The target is a DUF1488 family protein from Lichenihabitantaceae.

Target sequence: MPLTHIDEPGEVDAFGVRFTMEERGHRVRCHVFRSAITATADRRAASDADLLEMFQACRGVLERHASSLYDAGHRNPWIEAIVIRT

Starting antibody Fv, numbered sequentially along each chain: VH: QVQLVQSGAEVKKPGASVKVSCKASGYTFTDYLMNWVRQATGQGLEWMGGMFIKYGDTGYAQKFQGRVTMTTNTAISTAYMELSSLRSEDTAVYYCVRSYFKRYGLEYSERFDPWGQGTLVTVSS VL: QSVLTQPPSASGTPGQRVTISCSGSSSNIGDYGVSWYQQLPGTAPKLLIYSNNKRPSGVPDRFSGSKSGTSASLAIGGLQSEDEADYYCAALDDSGSWYAVFGGGTRLTVL

The two are predicted to dock like this:
Amino acid sequence: MPLTHIDEPGEVDAFGVRFTMEERGHRVRCHVFRSAITATADRRAASDADLLEMFQACRGVLERHASSLYDAGHRNPWIEAIVIRT
Amino acid sequence: QVQLVQSGAEVKKPGASVKVSCKASGYTFTDYLMNWVRQATGQGLEWMGGMFIKYGDTGYAQKFQGRVTMTTNTAISTAYMELSSLRSEDTAVYYCVRSYFKRYGLEYSERFDPWGQGTLVTVSS
Amino acid sequence: QSVLTQPPSASGTPGQRVTISCSGSSSNIGDYGVSWYQQLPGTAPKLLIYSNNKRPSGVPDRFSGSKSGTSASLAIGGLQSEDEADYYCAALDDSGSWYAVFGGGTRLTVL
């Protein structure tokens, strides 16, 4: 089953941003590396606040990648830069 | 044989810095996470931070942000952890440890294997 | 105050079965796999169990793990004197500044 968007903010964590999606009411924690956000936005983040802004601006694309990874069997998707560049 | 070999014990004064090295062998260094975990005498294990080496994504536990720097030299398969502004409560054994990262997911990421032999850092005045 | 709670000690006699518990929350054990480590005195931790119940090569099958809800358990069957060590559980955690969290450790004594 594909993941669907939840209207909740992402949070900066040790490696980038964590965010939540859902499958039929089940919450699924997802992560995106800092480098994947900067690759998607095509710029570097000036701060954690800027990183969150960049994430939110790219969130639709990142969530589609997370849903694809979930459908492929990854129970907690983690988006890395190589996914974006291919 | 997968192996992590760390630099030797250090004795430091408060306010100094320490840099511990961790040389990896027997596996593709850039395909895994490298973590640093410390253990004060008689205490539990505490994650300090880690690096996804392939892309250089580095994360630190908030407690250590501003004092810790983790770097690598991929040409010699070596990771480094530098902790600055040392205090007596930083006296601990510092371990490097590989964790698994299955591409595109967190499966097996709690699998910490192997561990380095540990580096005792003693901070005393 | 470790994020994962273990009993500070456990004991058993040779040949017996002993279990060590690890209690967490939905932000760690509830969502992520659990691993277990053995630490002999003066040595680095050694991986015993990952993904709740999987053993790496070289770990005897008398070591087993399980998970239910937000709690996990390590079982050691056929207890031997060389099993006397400290045991730690670990998991990822997504609620705080830590990425990985460990239990406080359980000192196992073989009587």
């Amino acid at each position: 089953m594909p993941l669907t968007h939840i209207d909740e903010p992402g949070e900066v964590d040790a490696f980038g941003v964590r965010f939540t999606m859902e499958e039929r009411g089940h919450r699924v924690r997802c992560h995106v590396f800092r480098s994947a956000i900067t690759a998607t936005a095509d710029r570097r983040a000036a701060s954690d606040a800027d990183l969150l802004e960049m994430f939110q601006a790219c969130r639709g694309v990142l969530e589609r990648h997370a849903s694809s990874l979930y459908d492929a069997g990854h129970r907690n998707p983690w988006i890395e830069a190589i996914v974006i560049r291919t | 044989q997968v192996q992590l070999v760390q630099s030797g014990a250090e004795v430091k004064k408060p306010g100094a810095s320490v840099k511990v090295s961790c040389k990896a062998s027997g596996y593709t260094f850039t395909d895994y996470l490298m973590n640093w975990v410390r253990q004060a005498t008689g205490q539990g294990l505490e994650w300090m931070g880690g690096m996804f080496i392939k892309y250089g994504d580095t994360g630190y536990a908030q407690k250590f942000q501003g004092r810790v720097t983790m770097t690598t030299n991929t040409a010699i398969s070596t990771a480094y952890m530098e902790l600055s502004s040392l205090r007596s409560e930083d006296t601990a054994v510092y371990y490097c440890v590989r964790s698994y990262f299955k591409r595109y997911g967190l499966e097996y990421s709690e699998r910490f294997d192997p561990w380095g032999q540990g580096t005792l850092v003693t901070v005393s005045s | 105050q470790s994020v994962l709670t273990q009993p500070p000690s456990a004991s058993g006699t040779p040949g017996q079965r002993v279990t060590i518990s690890c209690s967490g929350s939905s932000s760690n054990i509830g969502d992520y796999g659990v691993s277990w480590y053995q630490q002999l005195p003066g040595t680095a931790p050694k991986l015993l169990i990952y993904s709740n119940n999987k053993r790496p090569s070289g770990v005897p099958d008398r070591f087993s793990g399980s998970k239910s809800g937000t709690s996990a358990s390590l079982a050691i069957g056929g207890l031997q004197s060389e099993d006397e060590a400290d045991y730690y559980c670990a998991a990822l955690d997504d609620s705080g500044s830590w990425y990985a969290v460990f239990g406080g450790g359980t000192r196992l004594t073989v009587l």

Every structure and binding outcome here is a computational prediction, and none comes from an assay.

Taken alone, the light-chain Tyr32Met mutant is predicted to bind the target less tightly than the running best, which is for now the starting design. In CDR-L1, the tyrosine rests against the target's Asn76, which methionine only grazes. Heavy-chain Trp47 also leaves the target's Phe15, and heavy-chain Arg103 loses its salt bridge to the target's Glu80. A broad, rigid ring seems to support this loop better than a flexible chain does.

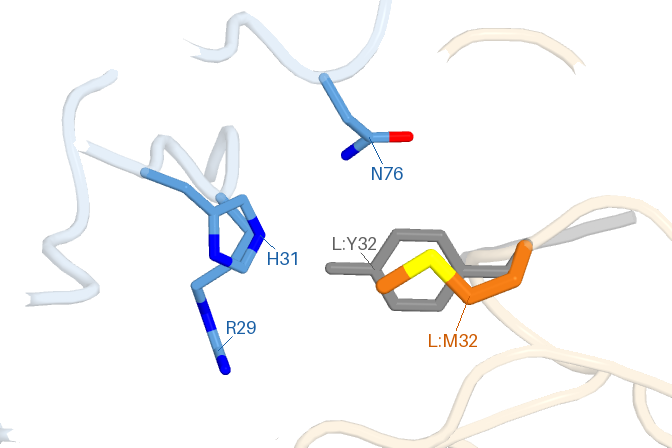
Light-chain Tyr32Met near the target's Arg29, His31 and Asn76, with the old side chain gray, the new one orange and the target's residues blue. Here and below, any dashes link polar atoms that lie close in one sampled model; only those that persist from model to model count as bonds in the text.

The binder bearing heavy-chain Asp57Asn and Leu106Gly is predicted to stick to the target far worse than the running best. Asp57, in CDR-H2, lies against the target's Phe33 and Ser35 and hydrogen-bonds to Ser35 and the backbone of Arg34. Leu106, in CDR-H3, covers the target's Asn76 and Trp78. Asparagine removes a charge and glycine a whole side chain, but the mutant cannot be placed reliably on the target, so neither effect can be traced.

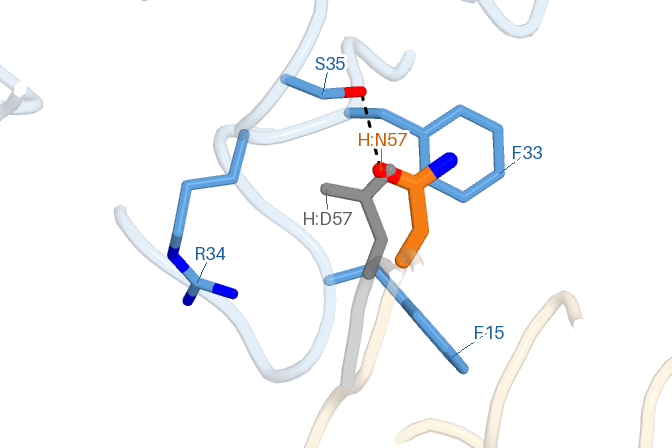
Heavy-chain Asp57Asn with the target's Phe15, Phe33, Arg34 and Ser35.

Relative to the running best, heavy-chain Asp57Glu with light-chain Tyr99His is expected to bind far worse. Glutamate keeps the charge but carries it one carbon farther out, which may spoil the short hydrogen bonds to the target. In CDR-L3, histidine offers a smaller, more polar ring where Tyr99 meets the target's Phe15 and Trp78. No dependable docking emerges, and either replacement could be responsible.

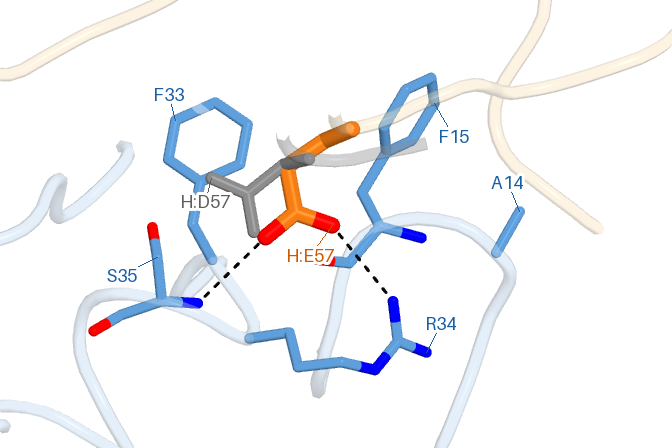
Heavy-chain Asp57Glu with the target's Ala14, Phe15, Phe33, Arg34 and Ser35.

The predicted outcome of heavy-chain Asp57Glu with light-chain Tyr99Leu is a large loss of binding. Leucine is hydrophobic, but it has no flat face to offer the target's Phe15 and Trp78, and the binding geometry is again uncertain. Because this mutant shares the glutamate with the previous one, the two cannot tell us what either position tolerates separately.

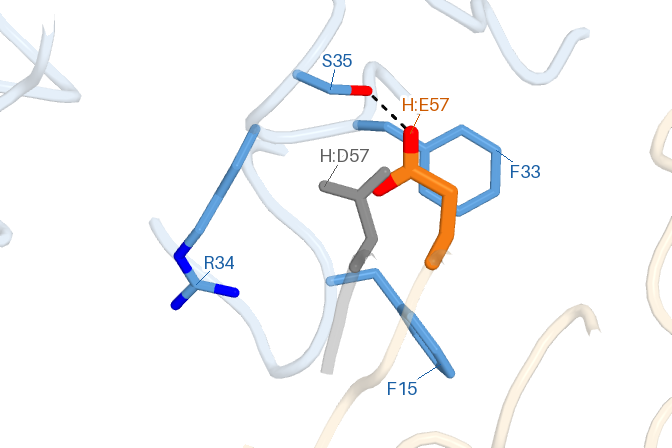
Heavy-chain Asp57Glu beside the target's Phe15, Phe33, Arg34 and Ser35.

If heavy-chain Leu33Met is applied to the binder, binding is expected to go up. Both side chains reach from CDR-H1 to the target's Phe15, and the longer, more pliable methionine may fit the ring better. Elsewhere, light-chain Asp94 gains a backbone hydrogen bond to the target's Arg29, while heavy-chain Asp57 loses some of its hold on the target's Arg34 and Ser35, and the salt bridge to Glu80 goes. These mixed shifts do not clearly explain the gain. This mutant becomes the running best.

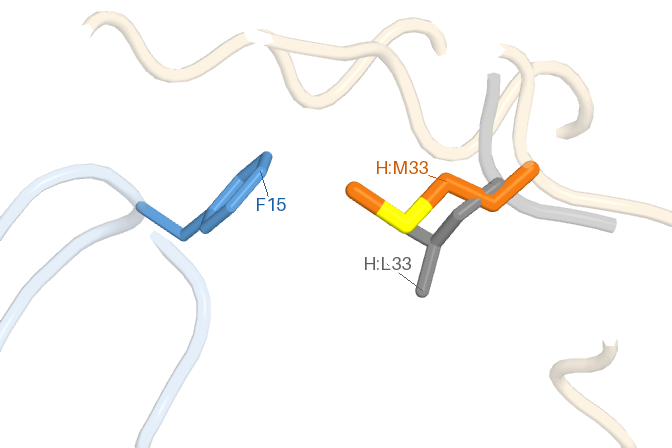
Heavy-chain Leu33Met beside the target's Phe15.

As long as heavy-chain Leu106Asp and light-chain Ala100Ser are included, the binder is predicted to outbind the running best. Leu106 lay against the target's Trp78. The aspartate instead settles against the target's Arg75, forming a salt bridge and a hydrogen bond between the two backbones, and heavy-chain Asp57 recovers its lost contacts. Light-chain position 100 has no lasting contact with the target in either form. A polar residue beside Arg75 is a plausible source of the gain, though the serine may contribute indirectly. Both replacements are carried forward.

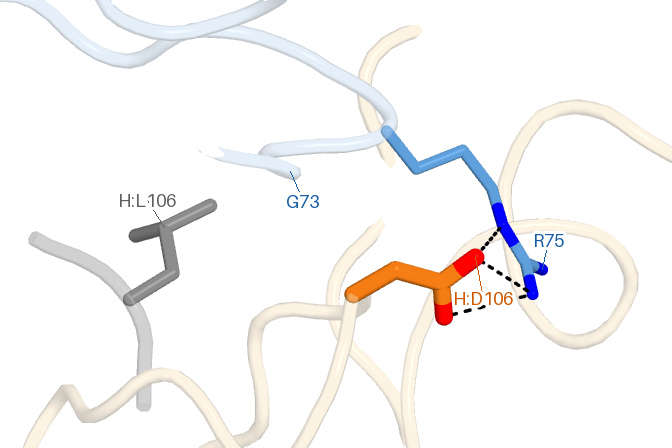
Heavy-chain Leu106Asp near the target's Gly73 and Arg75, with the old binder superposed on the new pose.

Taken alone, the heavy-chain Met33Val mutant is predicted to bind less tightly than the running best. Methionine touches the target's Phe15, whereas the short, branched valine makes no consistent contact. Together with the earlier leucine, this suggests that the position rewards reach, and that being hydrophobic is not enough.

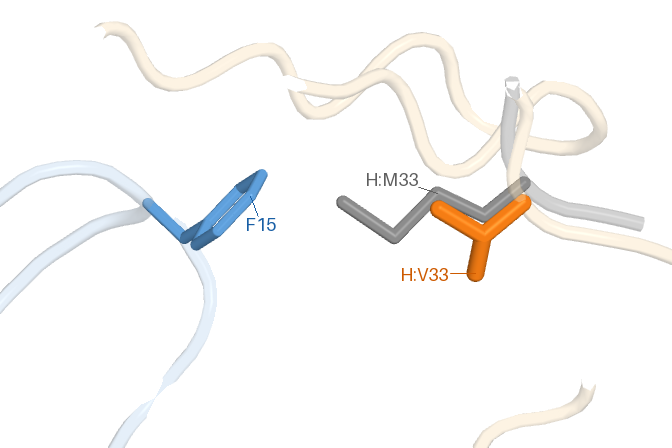
Heavy-chain Met33Val beside the target's Phe15.

The binder bearing heavy-chain Asp106Ile and light-chain Ser27Leu and Asp31Glu is expected to stick worse than the running best. Isoleucine gives up the hold on the target's Arg75 and leans on His74 instead. Light-chain Asp31 formed salt bridges with the target's Arg29 and Arg75, but glutamate makes only a hydrogen bond to Asn76. Light-chain position 27 skims the target's Arg29 either way. Weaker engagement of the arginines is a likely cause, although it cannot be assigned to one replacement.

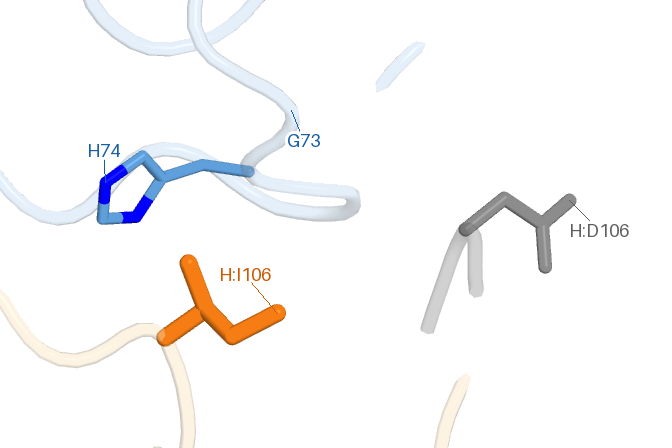
Heavy-chain Asp106Ile near the target's Gly73 and His74, with the old binder superposed on the new pose.

Relative to the running best, heavy-chain Arg103Tyr with light-chain Tyr32Ala is predicted to bind far worse. The new CDR-H3 tyrosine still lies against the target's His74, but trades the arginine's hydrogen bond to it for one to the backbone of Asn76. Light-chain Tyr32, which by now hydrogen-bonds to the target's His31 and Trp78 and rests on Asn76 and Trp78, shrinks to an alanine that merely brushes Arg75. Losing that ring may matter most, since the earlier methionine was also unfavorable, but the replacements are not separated here.

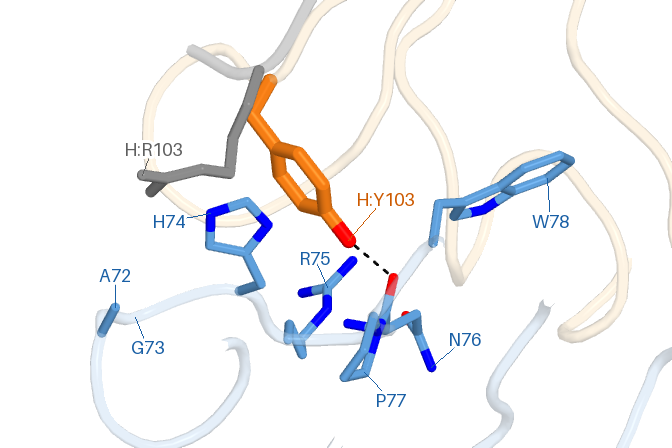
Heavy-chain Arg103Tyr along the target's loop from Ala72 to Trp78, including His74 and Asn76.

The computed outcome of heavy-chain Tyr55Ser, Gly59Ala and Gly105Ser is a large loss of binding. In CDR-H2, Tyr55 spreads over the target's Ala81, Ile82 and Arg85, and serine holds on to none of them. Ala59 makes closer contact with the target's Ala14, while Ser105 loses the glycine's faint touch on the target's Gly73. The missing aromatic surface is the most visible cost, though replacing glycines can also strain a loop.

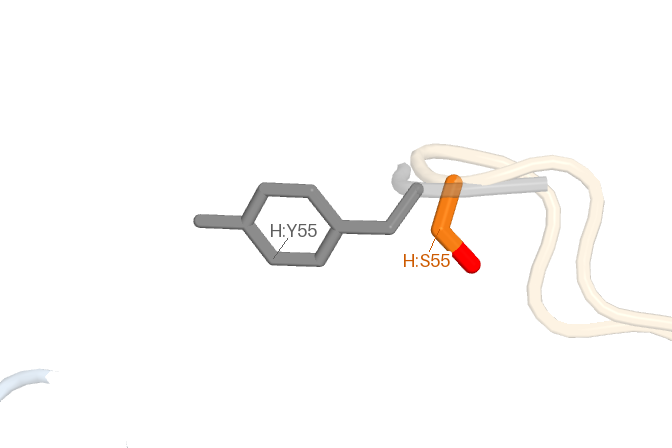
Heavy-chain Tyr55Ser, with the old binder superposed on the new pose and no target residue near enough to be drawn.

If heavy-chain Arg103Ile and Tyr108Phe are applied, predicted binding goes down sharply. Both original CDR-H3 residues hydrogen-bond to the target's His74, and neither new side chain can. Ile103 moves to the target's Trp78, and Phe108 loses the tyrosine's contacts with both His74 and Trp78. Heavy-chain Asp106 also loses its salt bridge to the target's Arg75. New nonpolar contacts appear elsewhere, but they apparently cannot stand in for the polar bonds that position this loop.

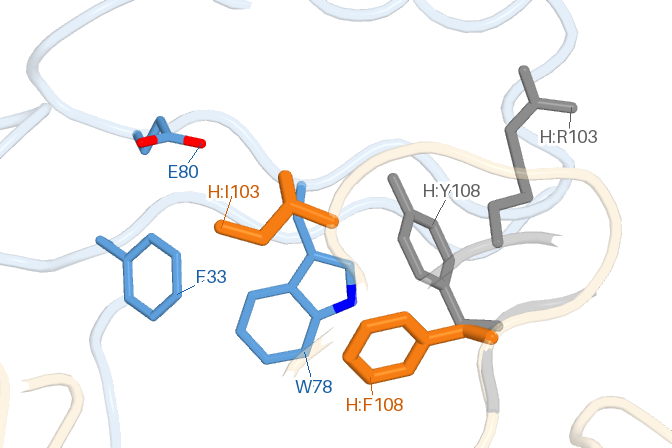
Heavy-chain Arg103Ile and Tyr108Phe near the target's Phe33, Trp78 and Glu80, with the old binder superposed on the new pose.

As long as light-chain Asp31His is included, the binder is expected to underperform the running best by a wide margin. The aspartate pairs with the target's Arg29 and Arg75, whereas histidine simply rests against Arg29. Contacts in CDR-H2 loosen too. Since this replacement comes alone, it is good evidence that a negative charge belongs between these arginines. The earlier glutamate, which lost the same salt bridges, hints that length matters as well.

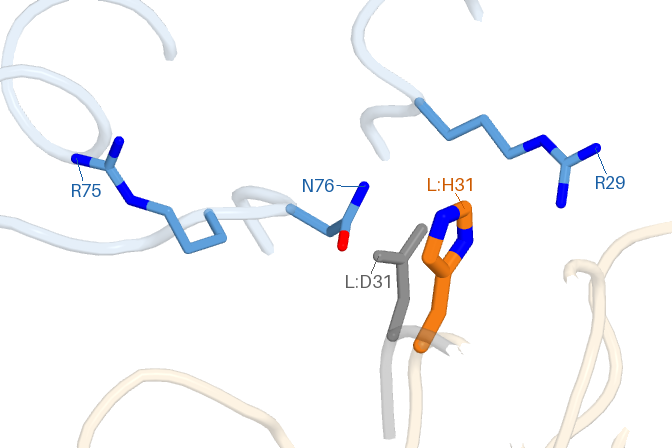
Light-chain Asp31His with the target's Arg29, Arg75 and Asn76.

Taken alone, the mutant combining heavy-chain Tyr100Arg with light-chain Lys54Gln and Ser97Thr is predicted to bind more tightly than the running best. The positions lie in CDR-H3, CDR-L2 and CDR-L3, respectively, and none stays in touch with the target before or after. The contacts therefore do not explain the gain, although an effect on loop shape is possible. All three replacements join the running best.

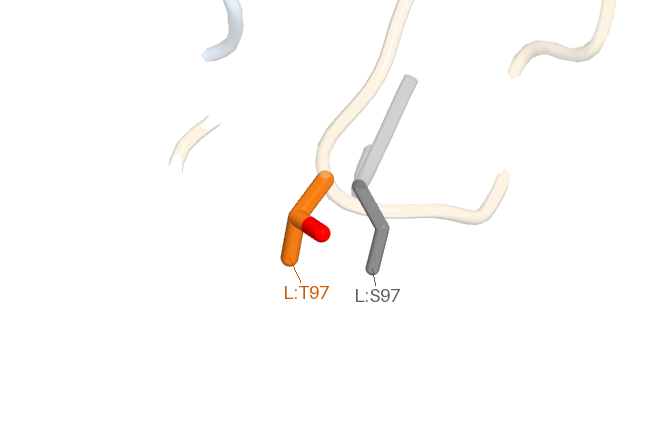
Light-chain Ser97Thr, with no target residue near enough to be drawn.

The binder bearing heavy-chain Asp57Thr and Asp106Gly and light-chain Trp98Phe is predicted to stick far worse than the running best. Thr57 leaves the target's Phe33 and Ser35 for Ala14, and heavy-chain Tyr55 and Thr58 lose their holds nearby. Gly106 gives up both the salt bridge and the backbone bond to the target's Arg75. Light-chain Phe98 gains a contact with the target's Phe15 that tryptophan lacked, but this seems too little to offset disruption in both heavy-chain loops.

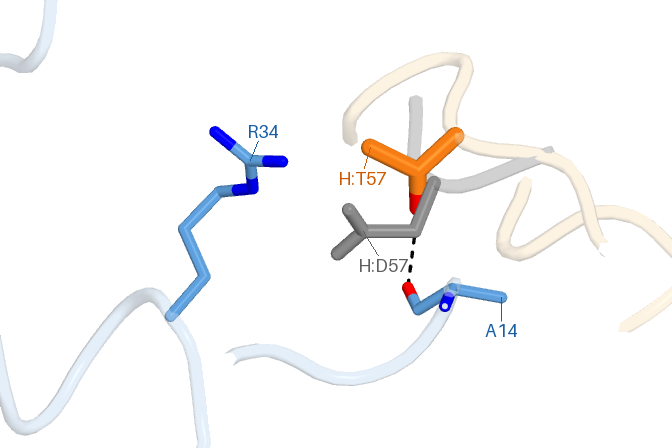
Heavy-chain Asp57Thr near the target's Ala14 and Arg34, with the old binder superposed on the new pose.

Relative to the running best, heavy-chain Tyr108Glu is expected to bind worse. The tyrosine lies against the target's His74 and Trp78 and hydrogen-bonds to His74, while glutamate finds no stable partner. Other CDR-H3 contacts rearrange, and heavy-chain Asp106 loses its backbone bond to the target's Arg75. Since phenylalanine also lost contact here, albeit alongside another replacement, the site seems to favor a ring and a hydroxyl together.

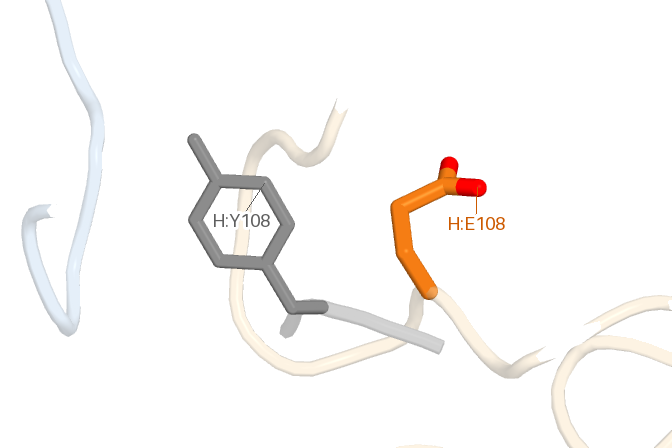
Heavy-chain Tyr108Glu, with the old binder superposed on the new pose and no target residue near enough to be drawn.

The predicted outcome of light-chain Tyr99Asp is a large loss of binding. The tyrosine's contacts with the target's Phe15 and Trp78 disappear, as one might expect when a small, charged group faces aromatic rings. Light-chain Leu92 and Trp98 take up contacts with that patch without rescuing the mutant. This single replacement shows that the position matters in its own right, which the earlier pairs could not.

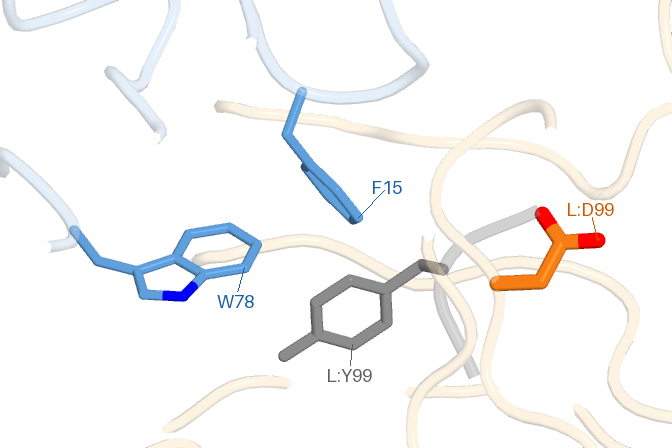
Light-chain Tyr99Asp beside the target's Phe15 and Trp78.

If heavy-chain Asp106Ser is applied, binding is expected to stay about flat. Serine loses the salt bridge and close fit against the target's Arg75 but keeps the backbone hydrogen bond, and light-chain Gly30 loses its own bond to that arginine. The charge at position 106 thus appears dispensable. What aspartate and serine share, and what leucine, isoleucine and glycine lacked in their designs, is the backbone pairing, which a small polar side chain may encourage. The running best keeps its aspartate.

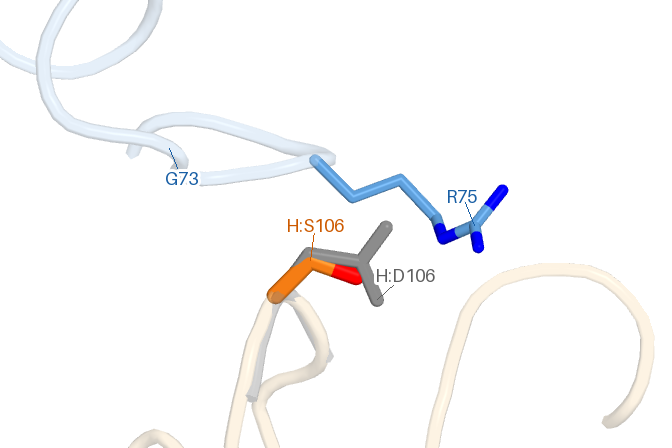
Heavy-chain Asp106Ser near the target's Gly73 and Arg75.

As long as heavy-chain Gly105Ser and light-chain Ser27Gln and Tyr99Met are included, the binder is predicted to underperform the running best. Ser105 loses a marginal contact with the target's Gly73, and Gln27 only skims the target's Arg29, as serine did. Met99 does not hold the target's Phe15 or Trp78, and the light chain also loses the salt bridge from Asp31 to Arg75 and the hydrogen bond from Tyr32 to Trp78. The missing ring at position 99 is the likeliest cause, though it is not isolated here.

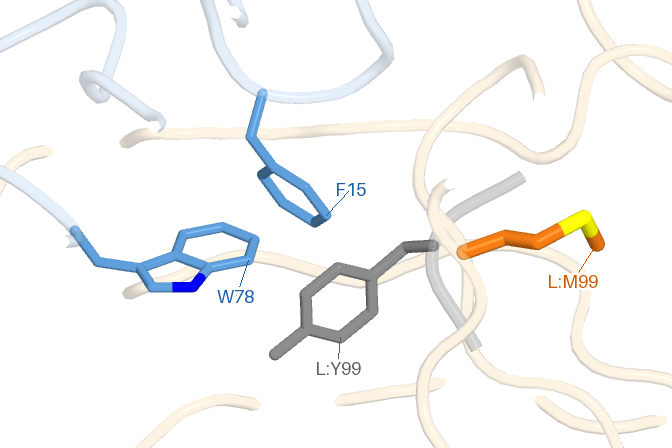
Light-chain Tyr99Met beside the target's Phe15 and Trp78.

The best design overall carries heavy-chain Leu33Met, Tyr100Arg and Leu106Asp, and light-chain Lys54Gln, Ser97Thr and Ala100Ser. It is predicted to bind far better than the starting design, and its interface is modelled with confidence.

Final sequence: VH: QVQLVQSGAEVKKPGASVKVSCKASGYTFTDYMMNWVRQATGQGLEWMGGMFIKYGDTGYAQKFQGRVTMTTNTAISTAYMELSSLRSEDTAVYYCVRSRFKRYGDEYSERFDPWGQGTLVTVSS VL: QSVLTQPPSASGTPGQRVTISCSGSSSNIGDYGVSWYQQLPGTAPKLLIYSNNQRPSGVPDRFSGSKSGTSASLAIGGLQSEDEADYYCAALDDSGTWYSVFGGGTRLTVL

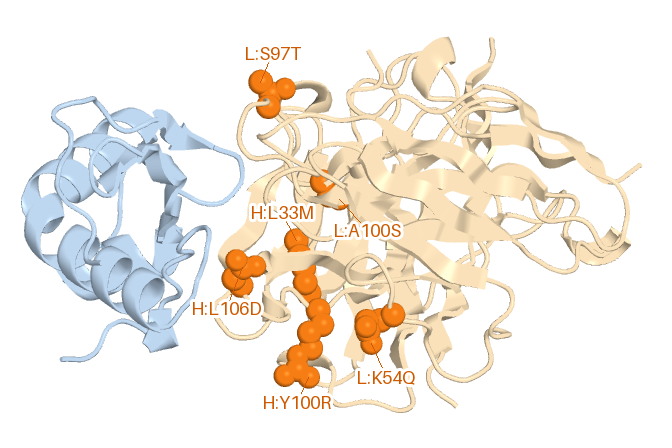
The whole final complex, with the target pale blue, the binder pale orange and the side chains that differ from the start shown as orange spheres.

The predictions favor a binder that covers the target's exposed rings while placing polar groups precisely around them. The target's Phe15 and Trp78 are best met by tyrosine at light-chain 99, with a long hydrophobic residue such as methionine reaching Phe15 from heavy-chain 33. Tyrosines at light-chain 32 and heavy-chain 108 flank the target's Trp78 and supply hydrogen bonds as well as surface. The target's Arg29 and Arg75 call for aspartate at light-chain 31, supported by light-chain Asp94 and heavy-chain Glu107, neither of which was varied. Heavy-chain 106 suits a small polar residue, aspartate or serine, that allows backbone pairing with the target's Arg75.

Heavy-chain Asp57 at the target's Phe33 and Ser35, Tyr55 at its Ala81 and Ile82, and Arg103 at its His74 also look worth keeping, though each was changed only in combination. The predictions argue against stripping rings from the contacting tyrosines, shortening heavy-chain 33, removing the charge at light-chain 31, or trading the polar bonds of CDR-H3 for hydrophobic bulk. Even a replacement that looks conservative, such as aspartate to glutamate, should not be assumed to keep the contacts this target favors.